# Mutating an antibody Fv against a Brevundimonas nucleotidyl transferase domain

The target is a polymerase nucleotidyl transferase domain-containing protein from Brevundimonas, possibly a single domain of it: MDRPQTLLDQALAAVREERPTARALGVELIGIVGSVARGEARADSDVDIVYDVVGRPTLFDLGAIVVELEDRLGRPVDLIGREAMKPDRWAYMGRDLVVA

The starting Fv has a heavy chain (HC) and a light chain (LC): VH: DVQLQESGPSLVKPSQTLSLTCSVTGDSITSIAWSWIRKFPGNRLEYMGYVDPSGYTDYNPSLKSRISITRDTSKNQYYLDLNSVTTEDTATYYCANDNGDYWGQGTLVTVSA VL: DIVLTQSPATLSVTPGNSVSLSCRASQSVSNLLHWYQQKSHESPRLLIKYATQSMSGIPSRFSGSGSGTDFTLSINSVETEDFGMYFCQQFYNFPSTFGGGTKLEIK

A model of the two together, with the target as the first chain:
């Protein structure tokens, strides 16, 4: 409560708050990657949020999750599917992962 | 290997129902959502609707109550019915999986008197 | 419905040159945008998923960029096999919508 909330703190909180709804749609929200995770976010930076598929979500279920996360954060959100990513790309991107 | 193939009539008269079948091999139609998409003369694509793994459907409002998508999981097929067609419904009809990485060959349906 | 505006409508290019195809959305679609190639008498072929992720088997000369409202498909050193139509598709909001396409043709 005494420290200013960082964008990373806000993103982690948004992920945690959205996690039950996403899980009901078959999506497990994992954490934050990219510039926000590295503490390098600019005013115009998107928030990159990693997810796994744990059920059978449609593409429109993913859209609904993005809309809700953007509403919570007041800025653009990109959903990054861990399991759909090529292994070498994930090996690179996953180095920044901050688990929510 | 996933394959989709559309089948049905190539010519339908105005006011009739256009009925198409998509046969899926290499994957179960209950594993993901499956879509119908059509391409009009002039290269305009229209997303028509989908059926999800639970059997839930949603349809483009532009088609209102004219469209129905159903499935038969025992045959691994899903279907398009489009009621009350007009010449404006002449198009190439595609079935595709939700991700868009597998499409059928497409079937041209002409609506003509 | 979210409108996707592709430009230019037609792009004439000499093989070997590089090009960029634009897709602009009427509102943010996040990274929920796909790029397709469609050659004459063929089904659409998914090239790029989620704005930037190349599909397996797609030549490395194809790449996607952008998020939100402005998206680009880049083709480095166009080959004769690349000529055809290119479409973007959003799936942020139902119904999904497609752009009007860009025709890539030989100059």
């Amino acid at each position: 409560m005494d420290r200013p909330q960082t964008l990373l703190d806000q993103a982690l909180a948004a992920v945690r708050e959205e996690r039950p709804t996403a899980r009901a749609l078959g999506v497990e929200l994992i954490g934050i990657v990219g510039s926000v995770a590295r503490g390098e976010a600019r005013a115009d930076s998107d928030v990159d949020i990693v997810y796994d598929v744990v059920g059978r979500p449609t593409l429109f279920d993913l859209g609904a999750i993005v809309v809700e996360l953007e509403d919570r954060l007041g800025r653009p959100v990109d959903l990054i599917g861990r399991e759909a990513m090529k292994p070498d790309r994930w090996a690179y991107m996953g180095r920044d992962l901050v688990v929510a | 290997d996933v394959q989709l193939q559309e089948s049905g009539p190539s010519l339908v008269k105005p006011s009739q129902t256009l009925s198409l079948t998509c046969s899926v091999t290499g994957d179960s139609i209950t594993s993901i959502a499956w879509s119908w998409i059509r391409k009009f003369p002039g290269n305009r694509l229209e997303y028509m609707g989908y059926v999800d793994p639970s059997g839930y459907t949603d349809y483009n409002p532009s088609l209102k109550s004219r469209i129905s998508i159903t499935r038969d999981t025992s045959k691994n097929q899903y279907y398009l019915d489009l009621n009350s067609v007009t010449t404006e419904d002449t198009a190439t009809y595609y079935c595709a999986n939700d991700n868009g990485d597998y499409w059928g060959q497409g079937t041209l349906v002409t609506v003509s008197a | 419905d979210i409108v996707l505006t592709q430009s230019p409508a037609t792009l004439s290019v000499t093989p070997g040159n590089s090009v960029s195809l634009s897709c602009r959305a009427s509102q943010s679609v996040s990274n929920l945008l796909h790029w397709y190639q469609q050659k004459s008498h063929e089904s659409p072929r998914l090239l790029i998923k989620y704005a930037t992720q190349s599909m397996s088997g797609i030549p490395s000369r194809f790449s996607g960029s952008g998020s939100g409202t402005d998206f680009t498909l880049s083709i480095n050193s166009v080959e004769t096999e690349d000529f055809g139509m290119y479409f973007c598709q959003q799936f942020y909001n139902f119904p999904s919508t497609f752009g009007g396409g860009t025709k890539l043709e030989i100059k």

Numbering is sequential along each chain, and residues without an HC or LC label belong to the target. All structures and binding changes come from computer prediction, with nothing measured.

The site spans a loop containing Arg56, a helical face running from Leu59 to Glu70, and a strand around Asp78. Initially, HC Tyr47, HC Tyr50, LC Phe94 and LC Ser96 surround Phe60, while HC Asp98 and LC Phe91 meet Leu59. LC Ser30 and LC Asn31 hydrogen-bond to the strand. Each variant is built on and compared with the baseline, the best design so far.

## LC K49Y/N93F/F94Y

This variant is predicted to be strongly deleterious. Originally, LC Lys49 grazes Ala84, LC Asn93 grazes Phe60, and LC Phe94 rests against Phe60. All three side chains grow, which might crowd the interface, but the variant has no reliable pose to check.

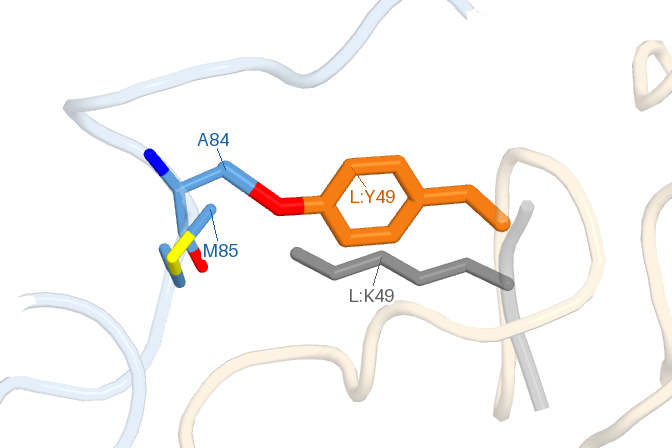
LC K49Y beside Ala84 and Met85, with the old side chain gray, the new one orange and target residues blue. Throughout, dashed lines are the polar contacts of just the one model drawn; the text counts only contacts that most of the models share.

## HC S31A and LC S28Y/F91W

The modelled interface deteriorates sharply. The serines, HC Ser31 and LC Ser28, only brush Arg56 and Glu70 respectively, whereas LC Phe91 lies against Leu59. Tryptophan may be too large there, though the uncertain pose leaves the cause open.

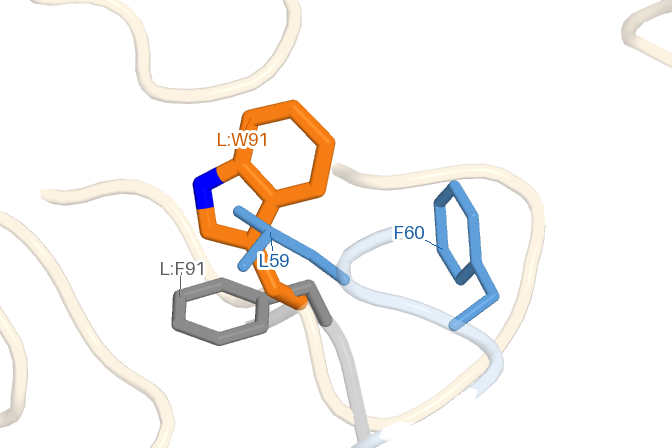
LC F91W with Leu59 and Phe60.

## LC S54R/Y92W

The pair is predicted to be deleterious. In CDR-L3, LC Trp92 keeps the tyrosine's contacts with Val66 and Val67 but loses its hydrogen bond to Glu70. LC Ser54 skims Lys86, and its replacement finds no stable contact, perhaps because arginine and lysine repel.

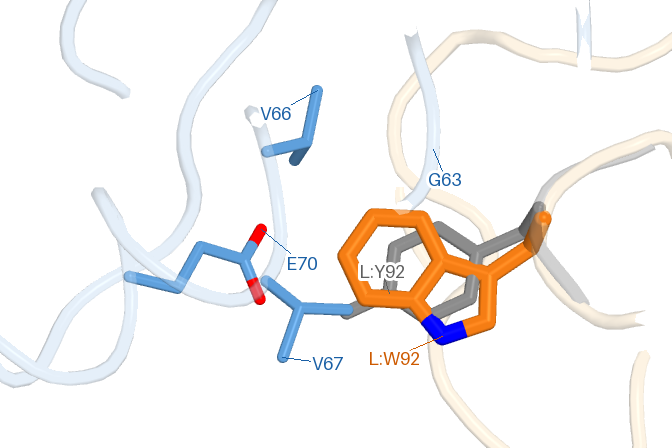
LC Y92W with Gly63, Val66, Val67 and Glu70.

## HC D98N/N99Y

With these CDR-H3 mutations, the modelled interface improves greatly. HC Asn98 keeps the aspartate's packing and backbone hydrogen bond at Leu59 while shedding a charge beside that hydrophobic residue. HC Tyr99 turns a glancing contact with Leu59 into packing and hydrogen-bonds to the Pro57 backbone. LC Tyr50 also settles against Leu59. Either mutation could drive the gain, and both enter the baseline.

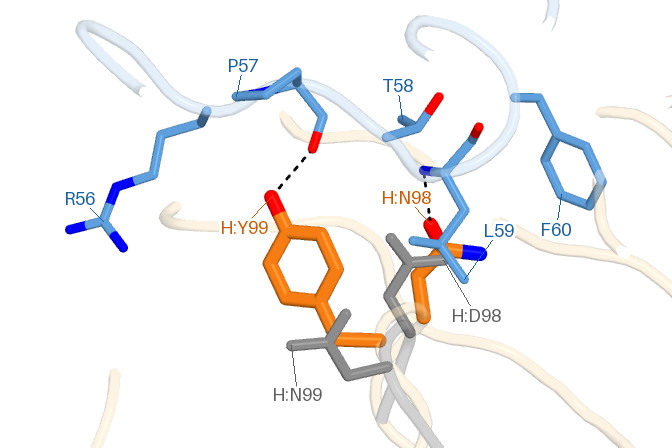
HC D98N/N99Y with the target stretch from Arg56 to Phe60.

## LC Y92K

This mutation is predicted to be beneficial. Lysine gives up the tyrosine's packing on Val66 and Val67 and replaces its hydrogen bond to Glu70 with a salt bridge. LC Ser30 also switches a hydrogen bond from Asp78 to Glu70. Charge pairing apparently outweighs the lost ring, and LC Lys92 is carried forward.

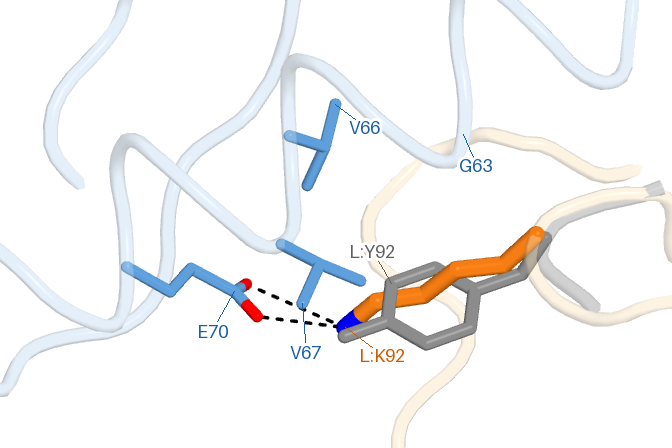
LC Y92K with Gly63, Val66, Val67 and Glu70.

## HC Y50L and LC S96T

A large deterioration of the modelled interface follows. Both original residues lie against Phe60, and neither replacement holds a consistent target contact. Losing an aromatic ring and adding a branched side chain could each disturb the fit around Phe60.

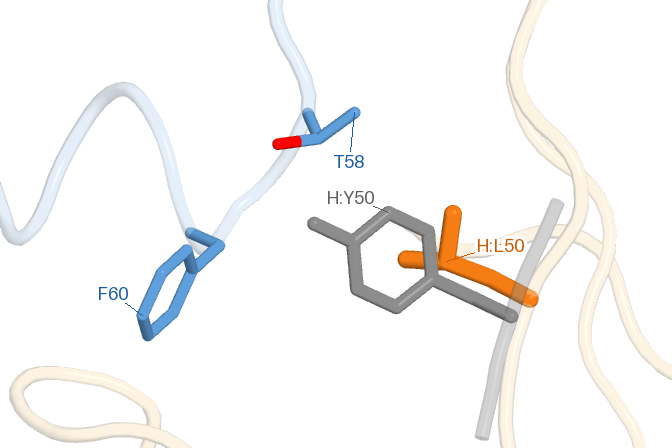
HC Y50L with Thr58 and Phe60.

## HC P53Y and LC S54D/S96A

Here the modelled interface improves. In CDR-L2, LC Asp54 converts a marginal contact with Lys86 into packing and a salt bridge. HC Tyr53 lies against Arg56 as the proline did, now offering a ring suited to arginine's flat, charged tip. LC Ala96 stays on Phe60 without the serine's hydroxyl. Nearby, LC Phe91 gains Phe60 and HC Tyr50 gains Thr58. The contributions cannot be separated, and all three mutations join the baseline.

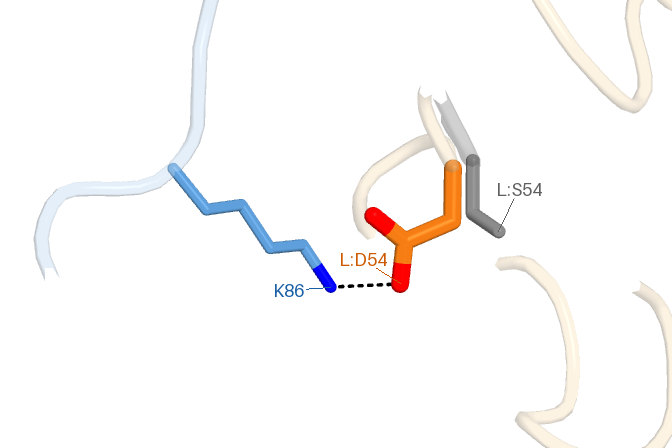
LC S54D with Lys86.

## HC Y99L and LC F94Y

The combination is predicted to be highly deleterious. HC Leu99 still touches Leu59, but its side chain cannot supply the tyrosine's hydrogen bond to the Pro57 backbone. LC Tyr94 remains on Phe60, bringing a hydroxyl to a nonpolar contact. LC Tyr50 also leaves Leu59, and LC Phe91 leaves Phe60.

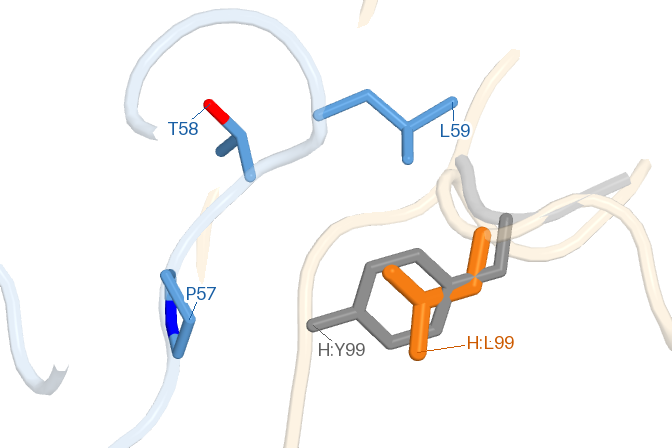
HC Y99L with Pro57, Thr58 and Leu59.

## LC N31T/F94H

The modelled interface deteriorates markedly. In CDR-L1, LC Thr31 still packs against Asp78, but trades the asparagine's hydrogen bonds to Asp78 and the Leu79 backbone for one to the Val77 backbone. LC His94, smaller and more polar than phenylalanine, hardly reaches Phe60. Both changes plausibly contribute.

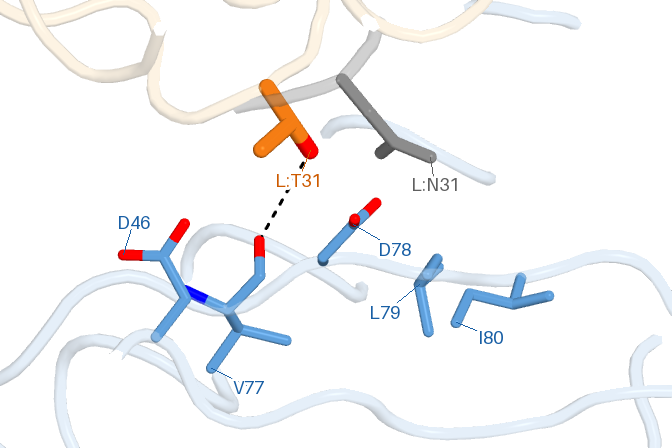
LC N31T with Asp46 and the strand from Val77 to Ile80.

## HC Y50D

On its own, this CDR-H2 mutation is predicted to be deleterious. The tyrosine covers Thr58 and Phe60, whereas the short, charged aspartate only grazes Phe60. The salt bridge between LC Asp54 and Lys86 also disappears. Since leucine loses contact here too, the position seems to need an aromatic ring's reach.

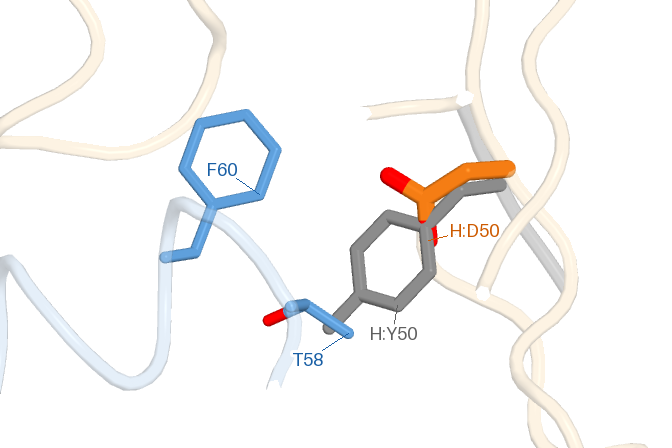
HC Y50D with Thr58 and Phe60.

## HC N98Y and LC F91M

These mutations are predicted to be severely deleterious. In the baseline, HC Asn98 fits against Thr58 and Leu59 and bonds to the Leu59 backbone, while LC Phe91 spans Leu59 and Phe60. Added bulk at the first position or a lost ring at the second could be responsible, but no dependable pose emerges.

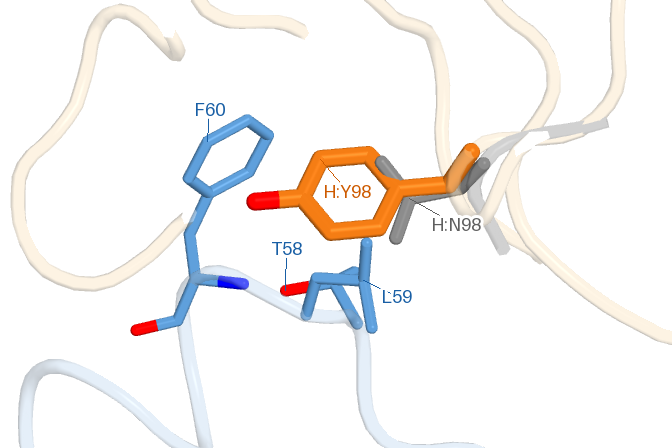
HC N98Y with Thr58, Leu59 and Phe60, the variant overlaid on the baseline's pose.

## LC F91I

The modelled interface deteriorates greatly with this single change. Isoleucine keeps Leu59 but loses Phe60, and HC Asn98 no longer packs against Thr58 or Leu59. Hydrophobicity alone appears insufficient, with a flat ring probably needed to span both residues.

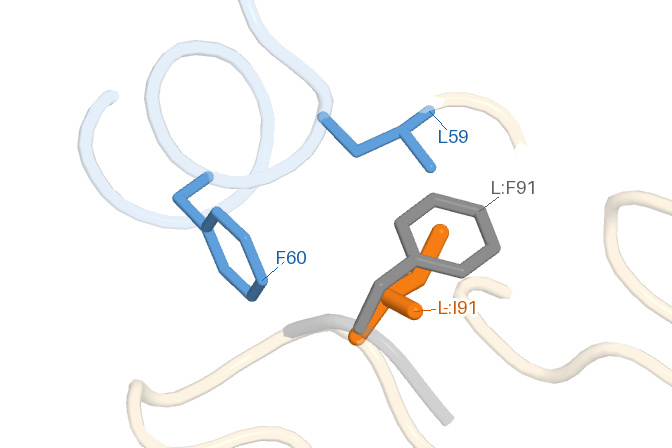
LC F91I with Leu59 and Phe60.

## LC Y50E/F91Y

This variant is predicted to be neutral. LC Tyr91 preserves both of the phenylalanine's contacts. LC Glu50 abandons the tyrosine's partners, Leu59 and Leu62, to pack against Tyr51 and Ile80 and hydrogen-bond to Tyr51 and the Gly81 backbone. The new contacts may offset those lost, and the baseline stays as it is.

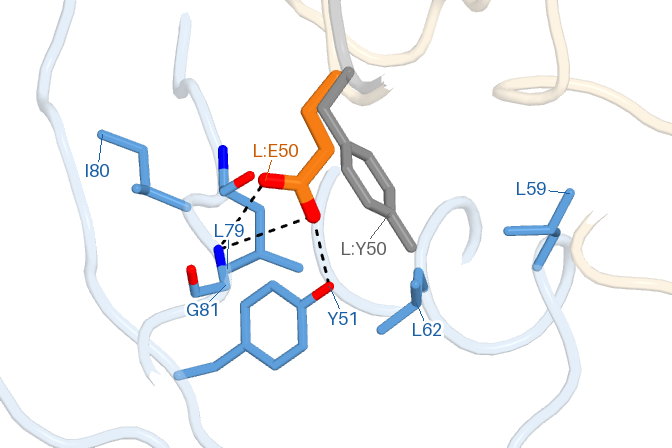
LC Y50E with Tyr51, Leu59, Leu62, Leu79, Ile80 and Gly81.

## HC N98V and LC D54E/F94Y

The effect is predicted to be strongly deleterious. HC Val98 shifts from Thr58 and Leu59 to Phe60, forfeiting the backbone hydrogen bond. LC Glu54 keeps its negative charge yet loses the salt bridge to Lys86, suggesting that length matters too. LC Tyr94 still meets Phe60.

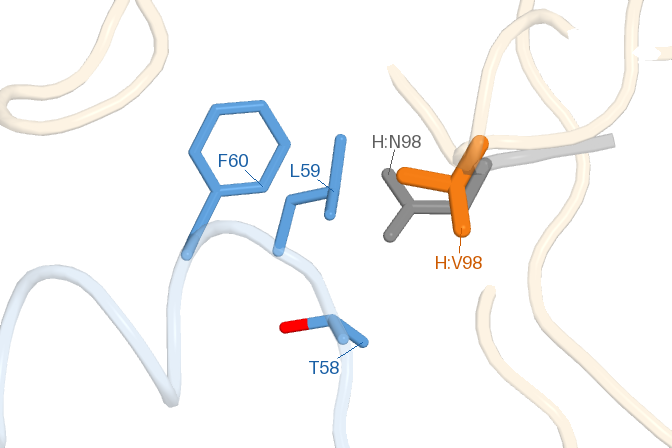
HC N98V with Thr58, Leu59 and Phe60.

## HC Y53F and LC F94Y

The modelled interface deteriorates when one ring loses a hydroxyl and the other gains one. HC Phe53 still rests on Arg56 and LC Tyr94 on Phe60, so the contacts do not explain the result. Every variant containing LC F94Y fares worse, although it is never tested alone.

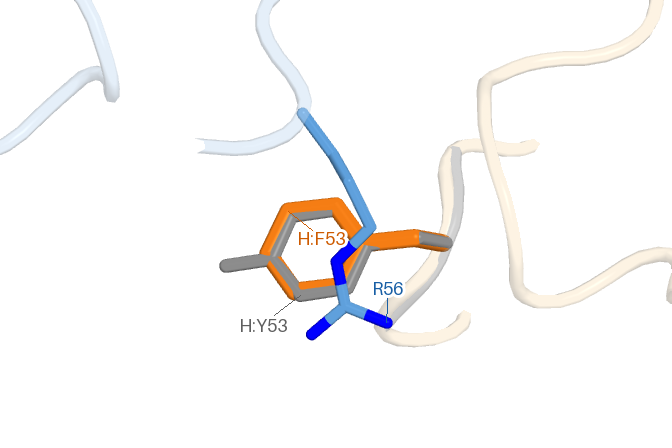
HC Y53F with Arg56.

## LC K92Y

This reversion is predicted to be deleterious. Tyrosine regains Val66 and Val67, but the salt bridge to Glu70 becomes a hydrogen bond, and LC Ser30 returns from Glu70 to Asp78. Lysine is thus favored over tyrosine in two different backgrounds.

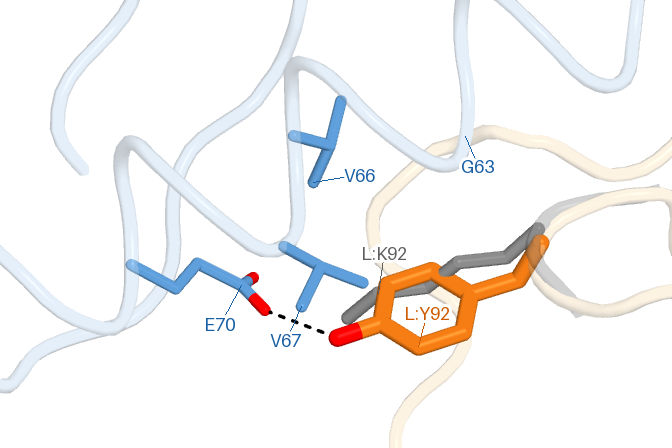
LC K92Y with Gly63, Val66, Val67 and Glu70.

## The resulting design

The best design carries HC P53Y/D98N/N99Y and LC S54D/Y92K/S96A. Its interface is confidently modelled and predicted to be far better than the starting one.

Its sequences are: VH: DVQLQESGPSLVKPSQTLSLTCSVTGDSITSIAWSWIRKFPGNRLEYMGYVDYSGYTDYNPSLKSRISITRDTSKNQYYLDLNSVTTEDTATYYCANNYGDYWGQGTLVTVSA VL: DIVLTQSPATLSVTPGNSVSLSCRASQSVSNLLHWYQQKSHESPRLLIKYATQDMSGIPSRFSGSGSGTDFTLSINSVETEDFGMYFCQQFKNFPATFGGGTKLEIK

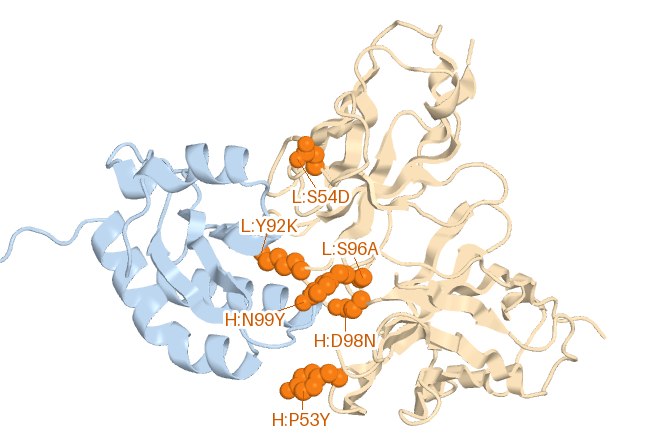
The final complex, with the target pale blue, the binder pale orange and side chains that differ from the start as orange spheres.

## What the target wants from a binder

The predictions favor aromatic rings around Leu59 and Phe60. Single mutations support this at HC Tyr50 and LC Phe91, where tyrosine also appears tolerated. Combined mutations point to keeping LC Phe94 and HC Tyr99, with a small residue such as LC Ala96 alongside and HC Tyr53 against Arg56.

They also favor polar groups that meet the target's backbone: HC Asn98 at Leu59, HC Tyr99 at Pro57 and LC Asn31 along the strand. Around this core, complementary charges fare well, most clearly LC Lys92 opposite Glu70 and, less certainly, LC Asp54 opposite Lys86.

The changes to avoid, on these predictions, are replacing the core rings with aliphatic or charged side chains, removing those backbone hydrogen bonds, and placing a positive charge near Lys86.